# A minibinder on the surface of a response regulator receiver protein

The binder covers a patch formed by the face of one target helix, a neighbouring loop and the start of a second helix. The patch belongs to a response regulator receiver protein from Pseudomonadota, and it mixes nonpolar side chains with serines and charged residues.

Target sequence: MSQNPLISIIDDDEAVRVATESLVRSLGFGATTFASAEEFLNSARLQEISCVITDVNMPGMTGVELQSYLQAQGHNVPMIFITAFPEERTRQRVNAAGAIGFLSKPFDGGAMIQCIDKALGRDCEPTRH

Starting binder sequence: LLEILEAIVDAMESDEAFERQLERLREYFEREGLSEQTFLILKGILEIRKRKAERMSPKEREELKEEYKRQMRKIVEAIERSQ

Backbone model:
Amino acid sequence: MSQNPLISIIDDDEAVRVATESLVRSLGFGATTFASAEEFLNSARLQEISCVITDVNMPGMTGVELQSYLQAQGHNVPMIFITAFPEERTRQRVNAAGAIGFLSKPFDGGAMIQCIDKALGRDCEPTRH
Amino acid sequence: LLEILEAIVDAMESDEAFERQLERLREYFEREGLSEQTFLILKGILEIRKRKAERMSPKEREELKEEYKRQMRKIVEAIERSQ
């Protein structure tokens, strides 16, 4: 029996954080939430996490800095980035480092769902034309 | 807000009613100045739940509606704390 995927959500906006948690749980996955990258690093069990959804622009450690930190630690966890201030340079940087997705706020829930499915290896059946 | 969300959960058997209630939710968010991002996430949640319910018996659907309403209450509380 497969263990249920656990998705970590990092966003300093409580309403977005709680709603994203509920979205993840509606898909049938486990979810944990953190208000900052530092809180995530202090509390999370990285080996148990199947995917990280993180805001890019946060006080303190940014989502891009978190990506670099985790890779330097040898953790190649799938990461999905969200931002209210999309920049093409940032998109290219996180994608070059292996990001699963880079979503501009406001994104719809369907876009997030597709990114999550991709991160978990569950995107093999897209709609055919 | 909670009333609209519960009405969406109750409208899951009808595509037309579901979409009508989603439009009410969107209008509520616009009137109240609430985050478009939060609305779009809620819409995604509700669409997932509708698709799940379509694969269930009517009996199973009624049992899940109360759970979905409880989950919606948690989100409403988070929205209210953010204001």
């Amino acid at each position: 029996m497969s263990q249920n995927p656990l998705i970590s959500i990092i966003d300093d906006d409580e309403a977005v954080r709680v709603a994203t948690e509920s979205l993840v749980r509606s898909l049938g996955f486990g979810a944990t939430t953190f208000a900052s990258a530092e809180e995530f690093l202090n509390s999370a069990r990285l080996q148990e996490i199947s995917c990280v959804i993180t805001d890019v622009n946060m006080p303190g450690m940014t989502g891009v800095e978190l990506q670099s930190y985790l890779q330097a630690q040898g953790h190649n966890v799938p990461m999905i980035f969200i931002t209210a201030f999309p920049e093409e340079r940032t998109r290219q940087r996180v994608n070059a480092a292996g990001a699963i997705g880079f979503l501009s706020k406001p994104f719809d829930g369907g876009a997030m769902i597709q990114c999550i499915d991709k991160a978990l290896g569950r995107d093999c059946e897209p709609t055919r034309h | 807000l909670l009333e609209i969300l519960e009405a969406i959960v109750d409208a899951m058997e009808s595509d037309e009613a579901f979409e009508r209630q989603l439009e009410r939710l969107r209008e509520y968010f616009e009137r109240e100045g609430l985050s478009e991002q939060t609305f779009l996430i809620l819409k995604g949640i509700l669409e997932i739940r509708k698709r799940k319910a379509e694969r269930m018996s009517p009996k199973e659907r009624e049992e899940l509606k109360e759970e979905y309403k409880r989950q919606m209450r948690k989100i409403v509380e988070a929205i209210e704390r953010s204001q």

The 83-residue binder meets this surface with its helices 3 and 4. All structures here, and all verdicts on whether binding rises, falls or holds, are computed rather than measured. Each trial makes one substitution in the parent sequence, meaning the best binder design so far.

## The middle of helix 3

What does I to L at position 41 do, where the isoleucine rests against target A19, L23 and F107?

Result: The substitution is predicted to boost binding greatly, and it enters the parent sequence. Leucine touches target V16 and A19, and binder I45 now reaches A19 too. The two side chains are equal in size, so the gain probably comes from shape: branching farther from the backbone may let the helices nest better.

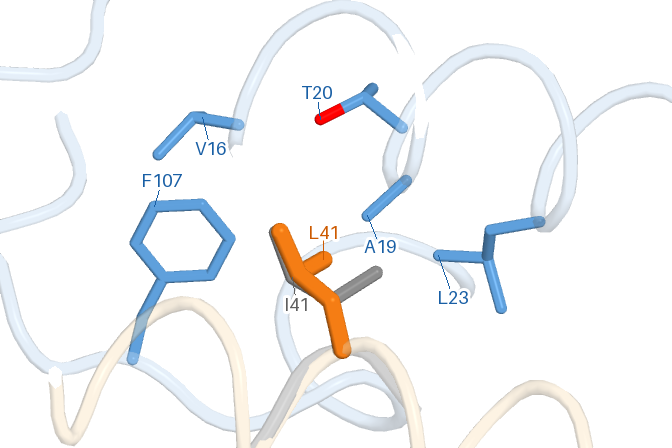
I to L at position 41, with the old side chain gray, the new one orange, and target V16, A19, T20, L23 and F107 blue. The close-ups each come from a single predicted structure, whose polar contacts are dashed; the discussion ignores those that don't recur across predictions.

Binder I45 lies on target A19, S22 and L23. What follows from I to V at position 45?

Result: Predicted binding is about the same, and the parent sequence keeps isoleucine. Valine retains target S22 and L23 but loses A19, while binder R49 loses its hydrogen bond to target S26. Neither lost contact appears essential.

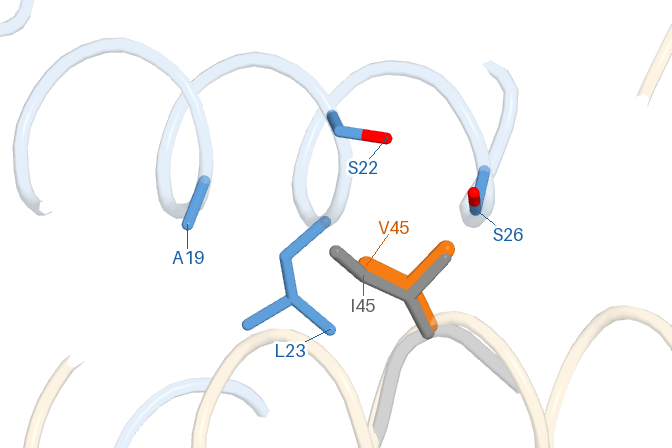
I to V at position 45, beside target A19, S22, L23 and S26.

## Toward the ends of the patch

How does A to F at position 78 fare, where the alanine on helix 4 meets target E14 and V18?

Result: The design is a far poorer predicted binder, so alanine stays. No reliable bound arrangement emerges. A plausible reason is that the helices approach too closely here to admit an aromatic ring.

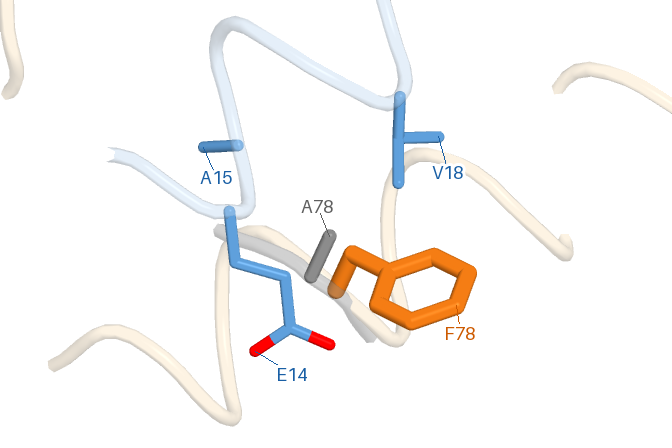
A to F at position 78, beside target E14, A15 and V18.

Binder I48 touches target S26, L27 and I113. What happens with I to V at position 48?

Result: Little changes in predicted binding, and the substitution is not kept. Valine still covers target S26 and L27, although contact with I113 and the hydrogen bond from binder R49 to S26 disappear. A smaller nonpolar side chain seems sufficient.

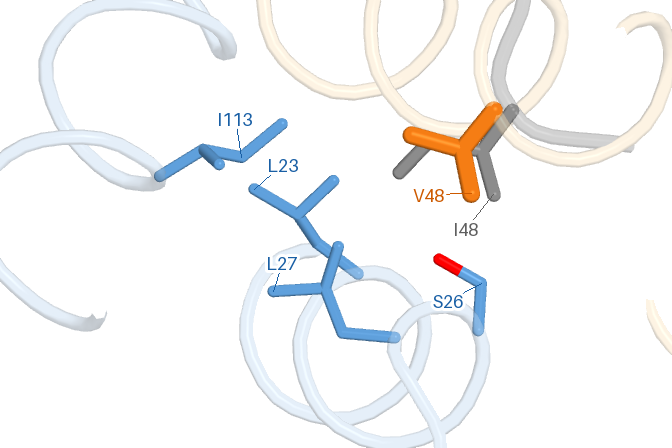
I to V at position 48, with target L23, S26, L27 and I113.

Binder Q37 lies along target K105, P106 and F107 and hydrogen-bonds to the F107 backbone. What comes of Q to F at position 37?

Result: This is expected to hurt badly, and glutamine remains. The binder can no longer be placed with confidence. Phenylalanine's side chain cannot make the hydrogen bond, and its ring may also crowd the loop.

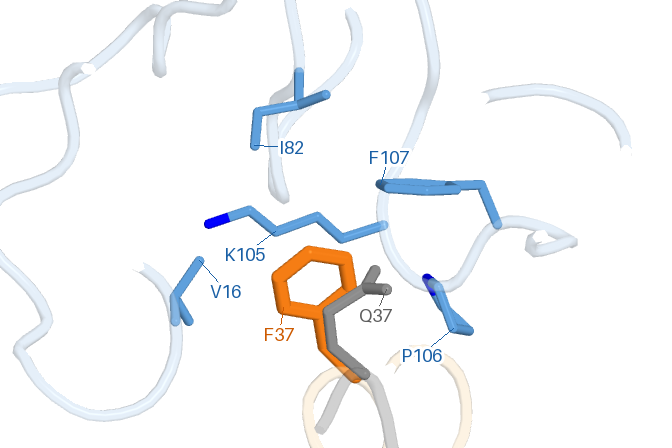
Q to F at position 37, with target V16, I82, K105, P106 and F107.

What about I to D at position 48, replacing the isoleucine that meets target S26, L27 and I113?

Result: The modelled interface deteriorates sharply, and the parent sequence stands. Aspartate touches only target I113. Contacts shift elsewhere too: binder L40 loses target D108, for example, and binder K74 gains a salt bridge to target E21. Since valine is tolerated, the likely cost is putting a charge, which prefers water, against a largely nonpolar spot.

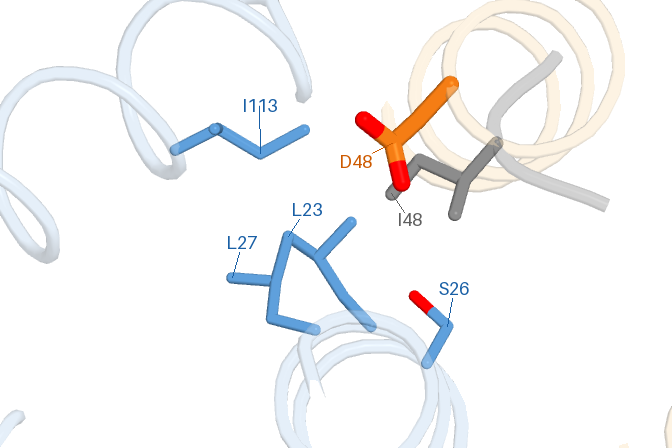
I to D at position 48, with target L23, S26, L27 and I113.

Binder S82 hydrogen-bonds to the backbone of target A15. What is the effect of S to M at position 82?

Result: The design is predicted to bind worse, so serine is retained. Methionine only grazes target D13 and A15, while binder I75 gains contact with target V18. These contacts apparently do not make up for losing a small polar group at the rim.

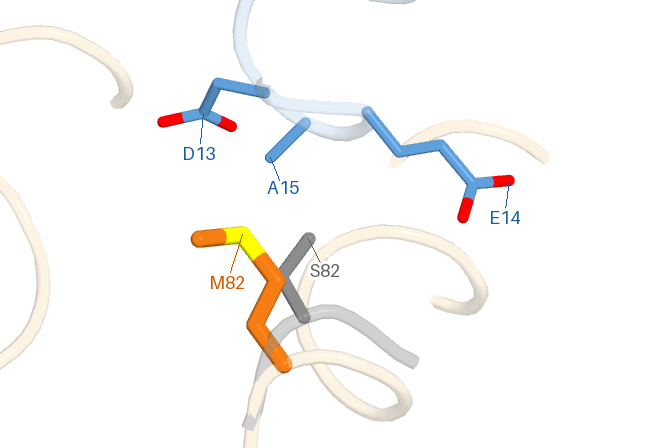
S to M at position 82, near target D13, E14 and A15.

## Along the target loop

Binder L40 sits against target P106, F107 and D108. How does L to F at position 40 turn out?

Result: It is predicted to diminish binding and is set aside. The ring touches target P106 and D108 but misses F107, suggesting that it follows the loop's contour less well than leucine.

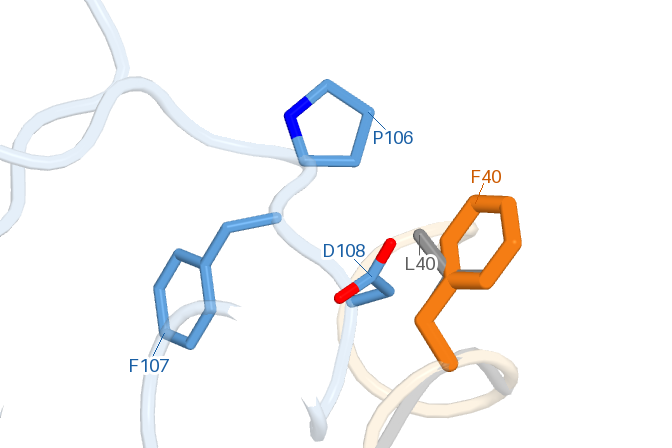
L to F at position 40, against target P106, F107 and D108.

And L to N at position 40, where leucine spans those same three loop residues?

Result: This is also a poorer predicted binder, and leucine stays. Asparagine touches target F107 and hydrogen-bonds to its backbone, but gives up P106 and D108. The new bond seems worth less than leucine's broader fit.

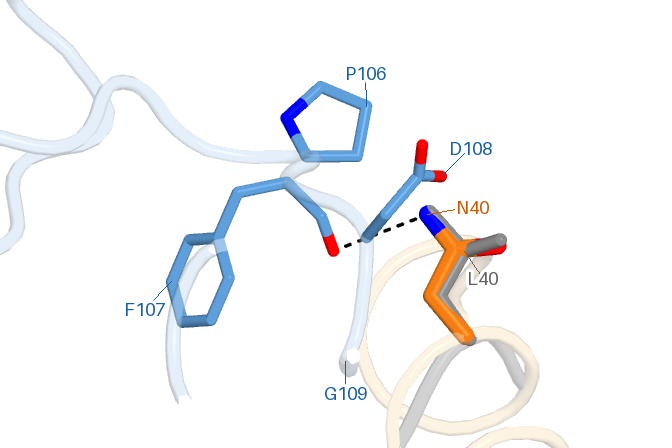
L to N at position 40, against target P106, F107, D108 and G109.

What does Q to W at position 37 do, given glutamine's contacts with target K105, P106 and F107 and its backbone hydrogen bond?

Result: Predicted binding falls steeply, leaving the parent sequence as it is. The model yields no trustworthy complex. Tryptophan can donate a hydrogen bond, but its bulky, rigid ring probably cannot present the donor where glutamine does.

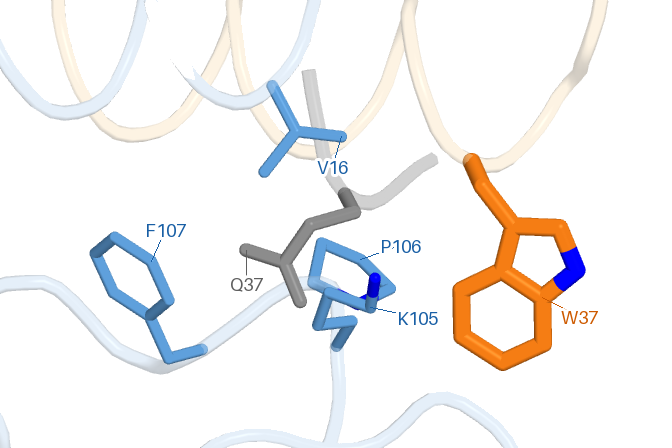
Q to W at position 37, with target V16, K105, P106 and F107.

## The flanks of helices 3 and 4

Binder Q71 has no consistent contact with the target. What follows from Q to E at position 71?

Result: The design is predicted to bind better and becomes the parent sequence. Glutamate touches target S22, binder K74 forms a salt bridge with target E21, and binder I75 meets target A19. Binder R49 now rests on target S26 without hydrogen-bonding to it. The new charge may subtly reseat helix 4, though no single contact clearly explains the gain.

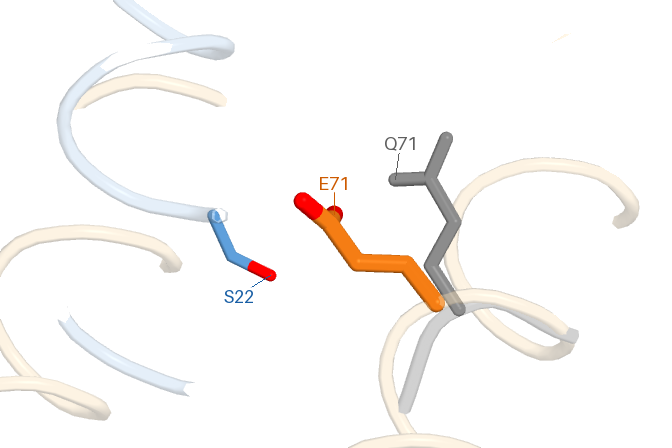
Q to E at position 71, beside target S22.

Binder K43 likewise lacks a steady partner on the target. How does K to R at position 43 fare?

Result: Binding is expected to stay level, and lysine is kept. Arginine merely brushes target D108. It preserves the positive charge without forming a salt bridge, which may be why it adds nothing evident.

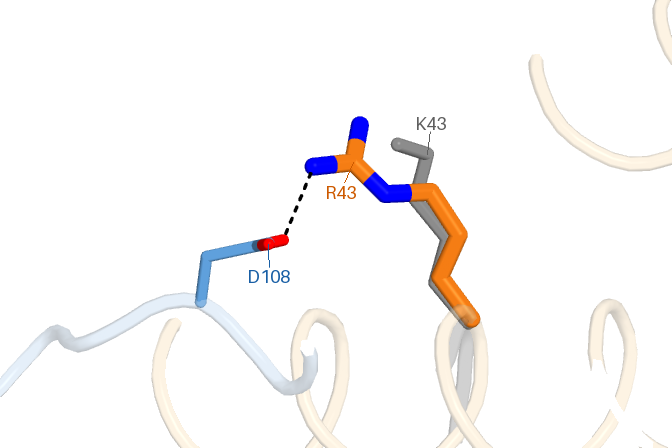
K to R at position 43, near target D108.

What happens with Q to I at position 37, where glutamine lines target K105, P106 and F107 and bonds to the loop's backbone?

Result: The design is predicted to bind far worse and is dropped. Its placement on the target is uncertain. Isoleucine is much smaller than the aromatic replacements, so bulk alone is an unlikely explanation. Loss of glutamine's hydrogen bond fits all three.

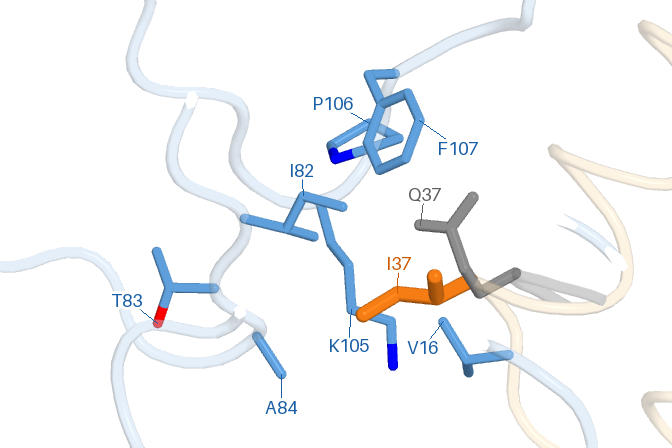
Q to I at position 37, among target residues including V16, K105, P106 and F107.

Binder E36 leans on target P106. What does reversing its charge, with E to K at position 36, bring?

Result: The modelled interface is about as good as before, and glutamate remains. Lysine also touches target P106, so this contact probably depends on the side chain's carbon stem more than its charged tip.

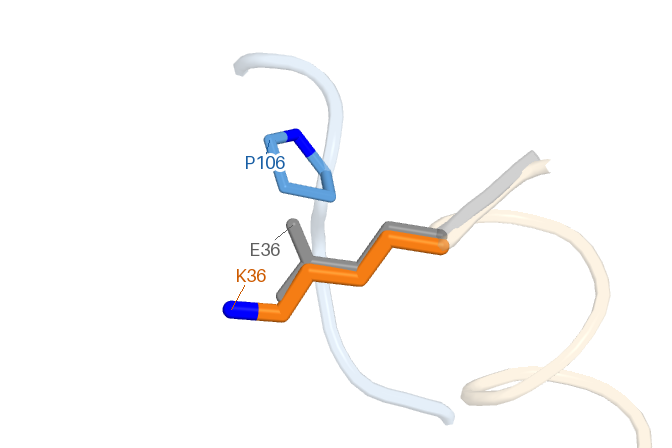
E to K at position 36, beside target P106.

What comes of A to E at position 78, where alanine sits against target E14 and V18?

Result: The substitution is expected to hurt greatly and is not adopted. Glutamate keeps target V18 but brings its negative charge close to target E14. Other contacts rearrange, with binder Q37, I45 and E71 losing target K105, A19 and S22, respectively. Repulsion probably contributes, and the phenylalanine trial suggests that size matters too.

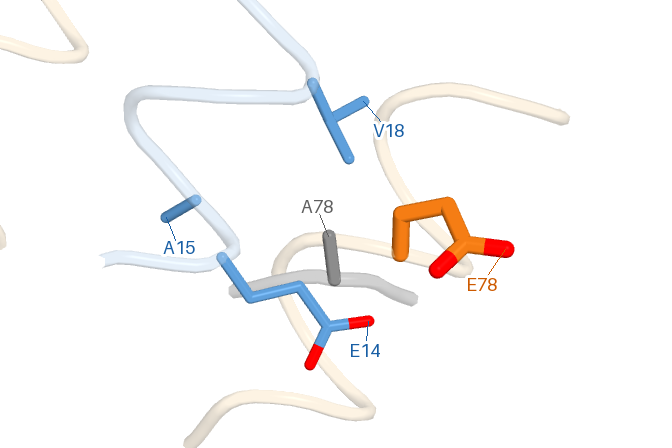
A to E at position 78, beside target E14, A15 and V18.

Binder K74 touches target V18 and forms a salt bridge with target E21. What is the effect of K to G at position 74?

Result: Predicted binding holds roughly steady, and the parent sequence keeps lysine. Glycine scarcely reaches target V18, and binder I75 loses target A19, while binder S82 regains a hydrogen bond to the target A15 backbone. The salt bridge may contribute little, or the regained bond may offset its loss.

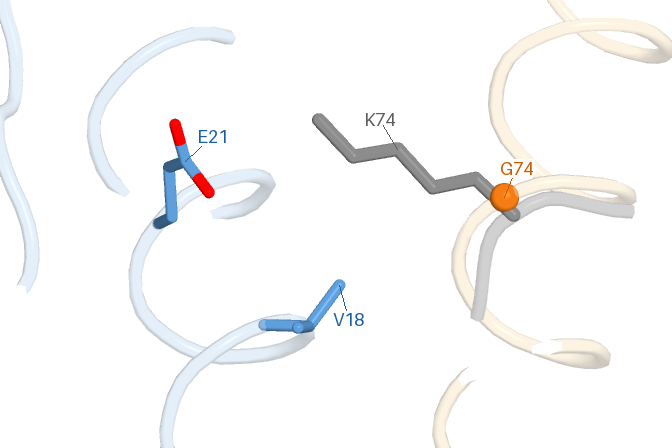
K to G at position 74, with target V18 and E21.

## The whole interface

The best design combines I to L at position 41 with Q to E at position 71. It has a confidently modelled interface and is predicted to bind far better than the starting design.

Final binder sequence: LLEILEAIVDAMESDEAFERQLERLREYFEREGLSEQTFLLLKGILEIRKRKAERMSPKEREELKEEYKREMRKIVEAIERSQ

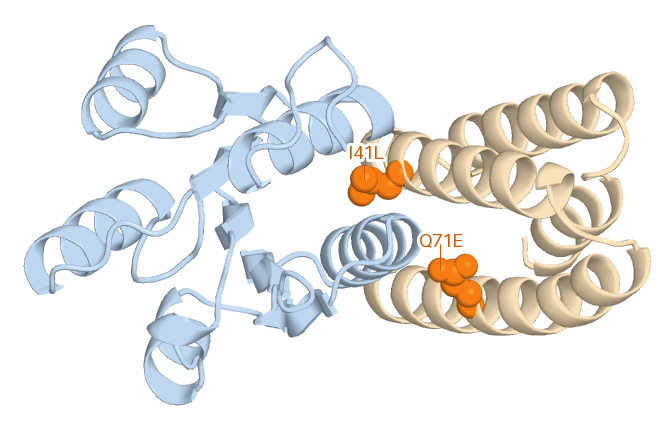
The final complex, with the target pale blue, the binder pale orange and the side chains that differ from the start as orange spheres.

On binder helix 3, the predictions favor an aliphatic strip: leucine at 41 against target V16 and A19, leucine at 40 along the loop, and isoleucine or valine at 45 and 48. They also favor glutamine at 37, whose amide reaches the target F107 backbone. On helix 4, they prefer a small alanine at 78, glutamate at 71 and serine at 82. Binder positions 36, 43 and 74 tolerate the substitutions tried.

The predictions argue most strongly against nonpolar or aromatic replacements at 37, a negative charge at 48, and bulk or negative charge at 78. Phenylalanine or asparagine at 40 and methionine at 82 are also best avoided.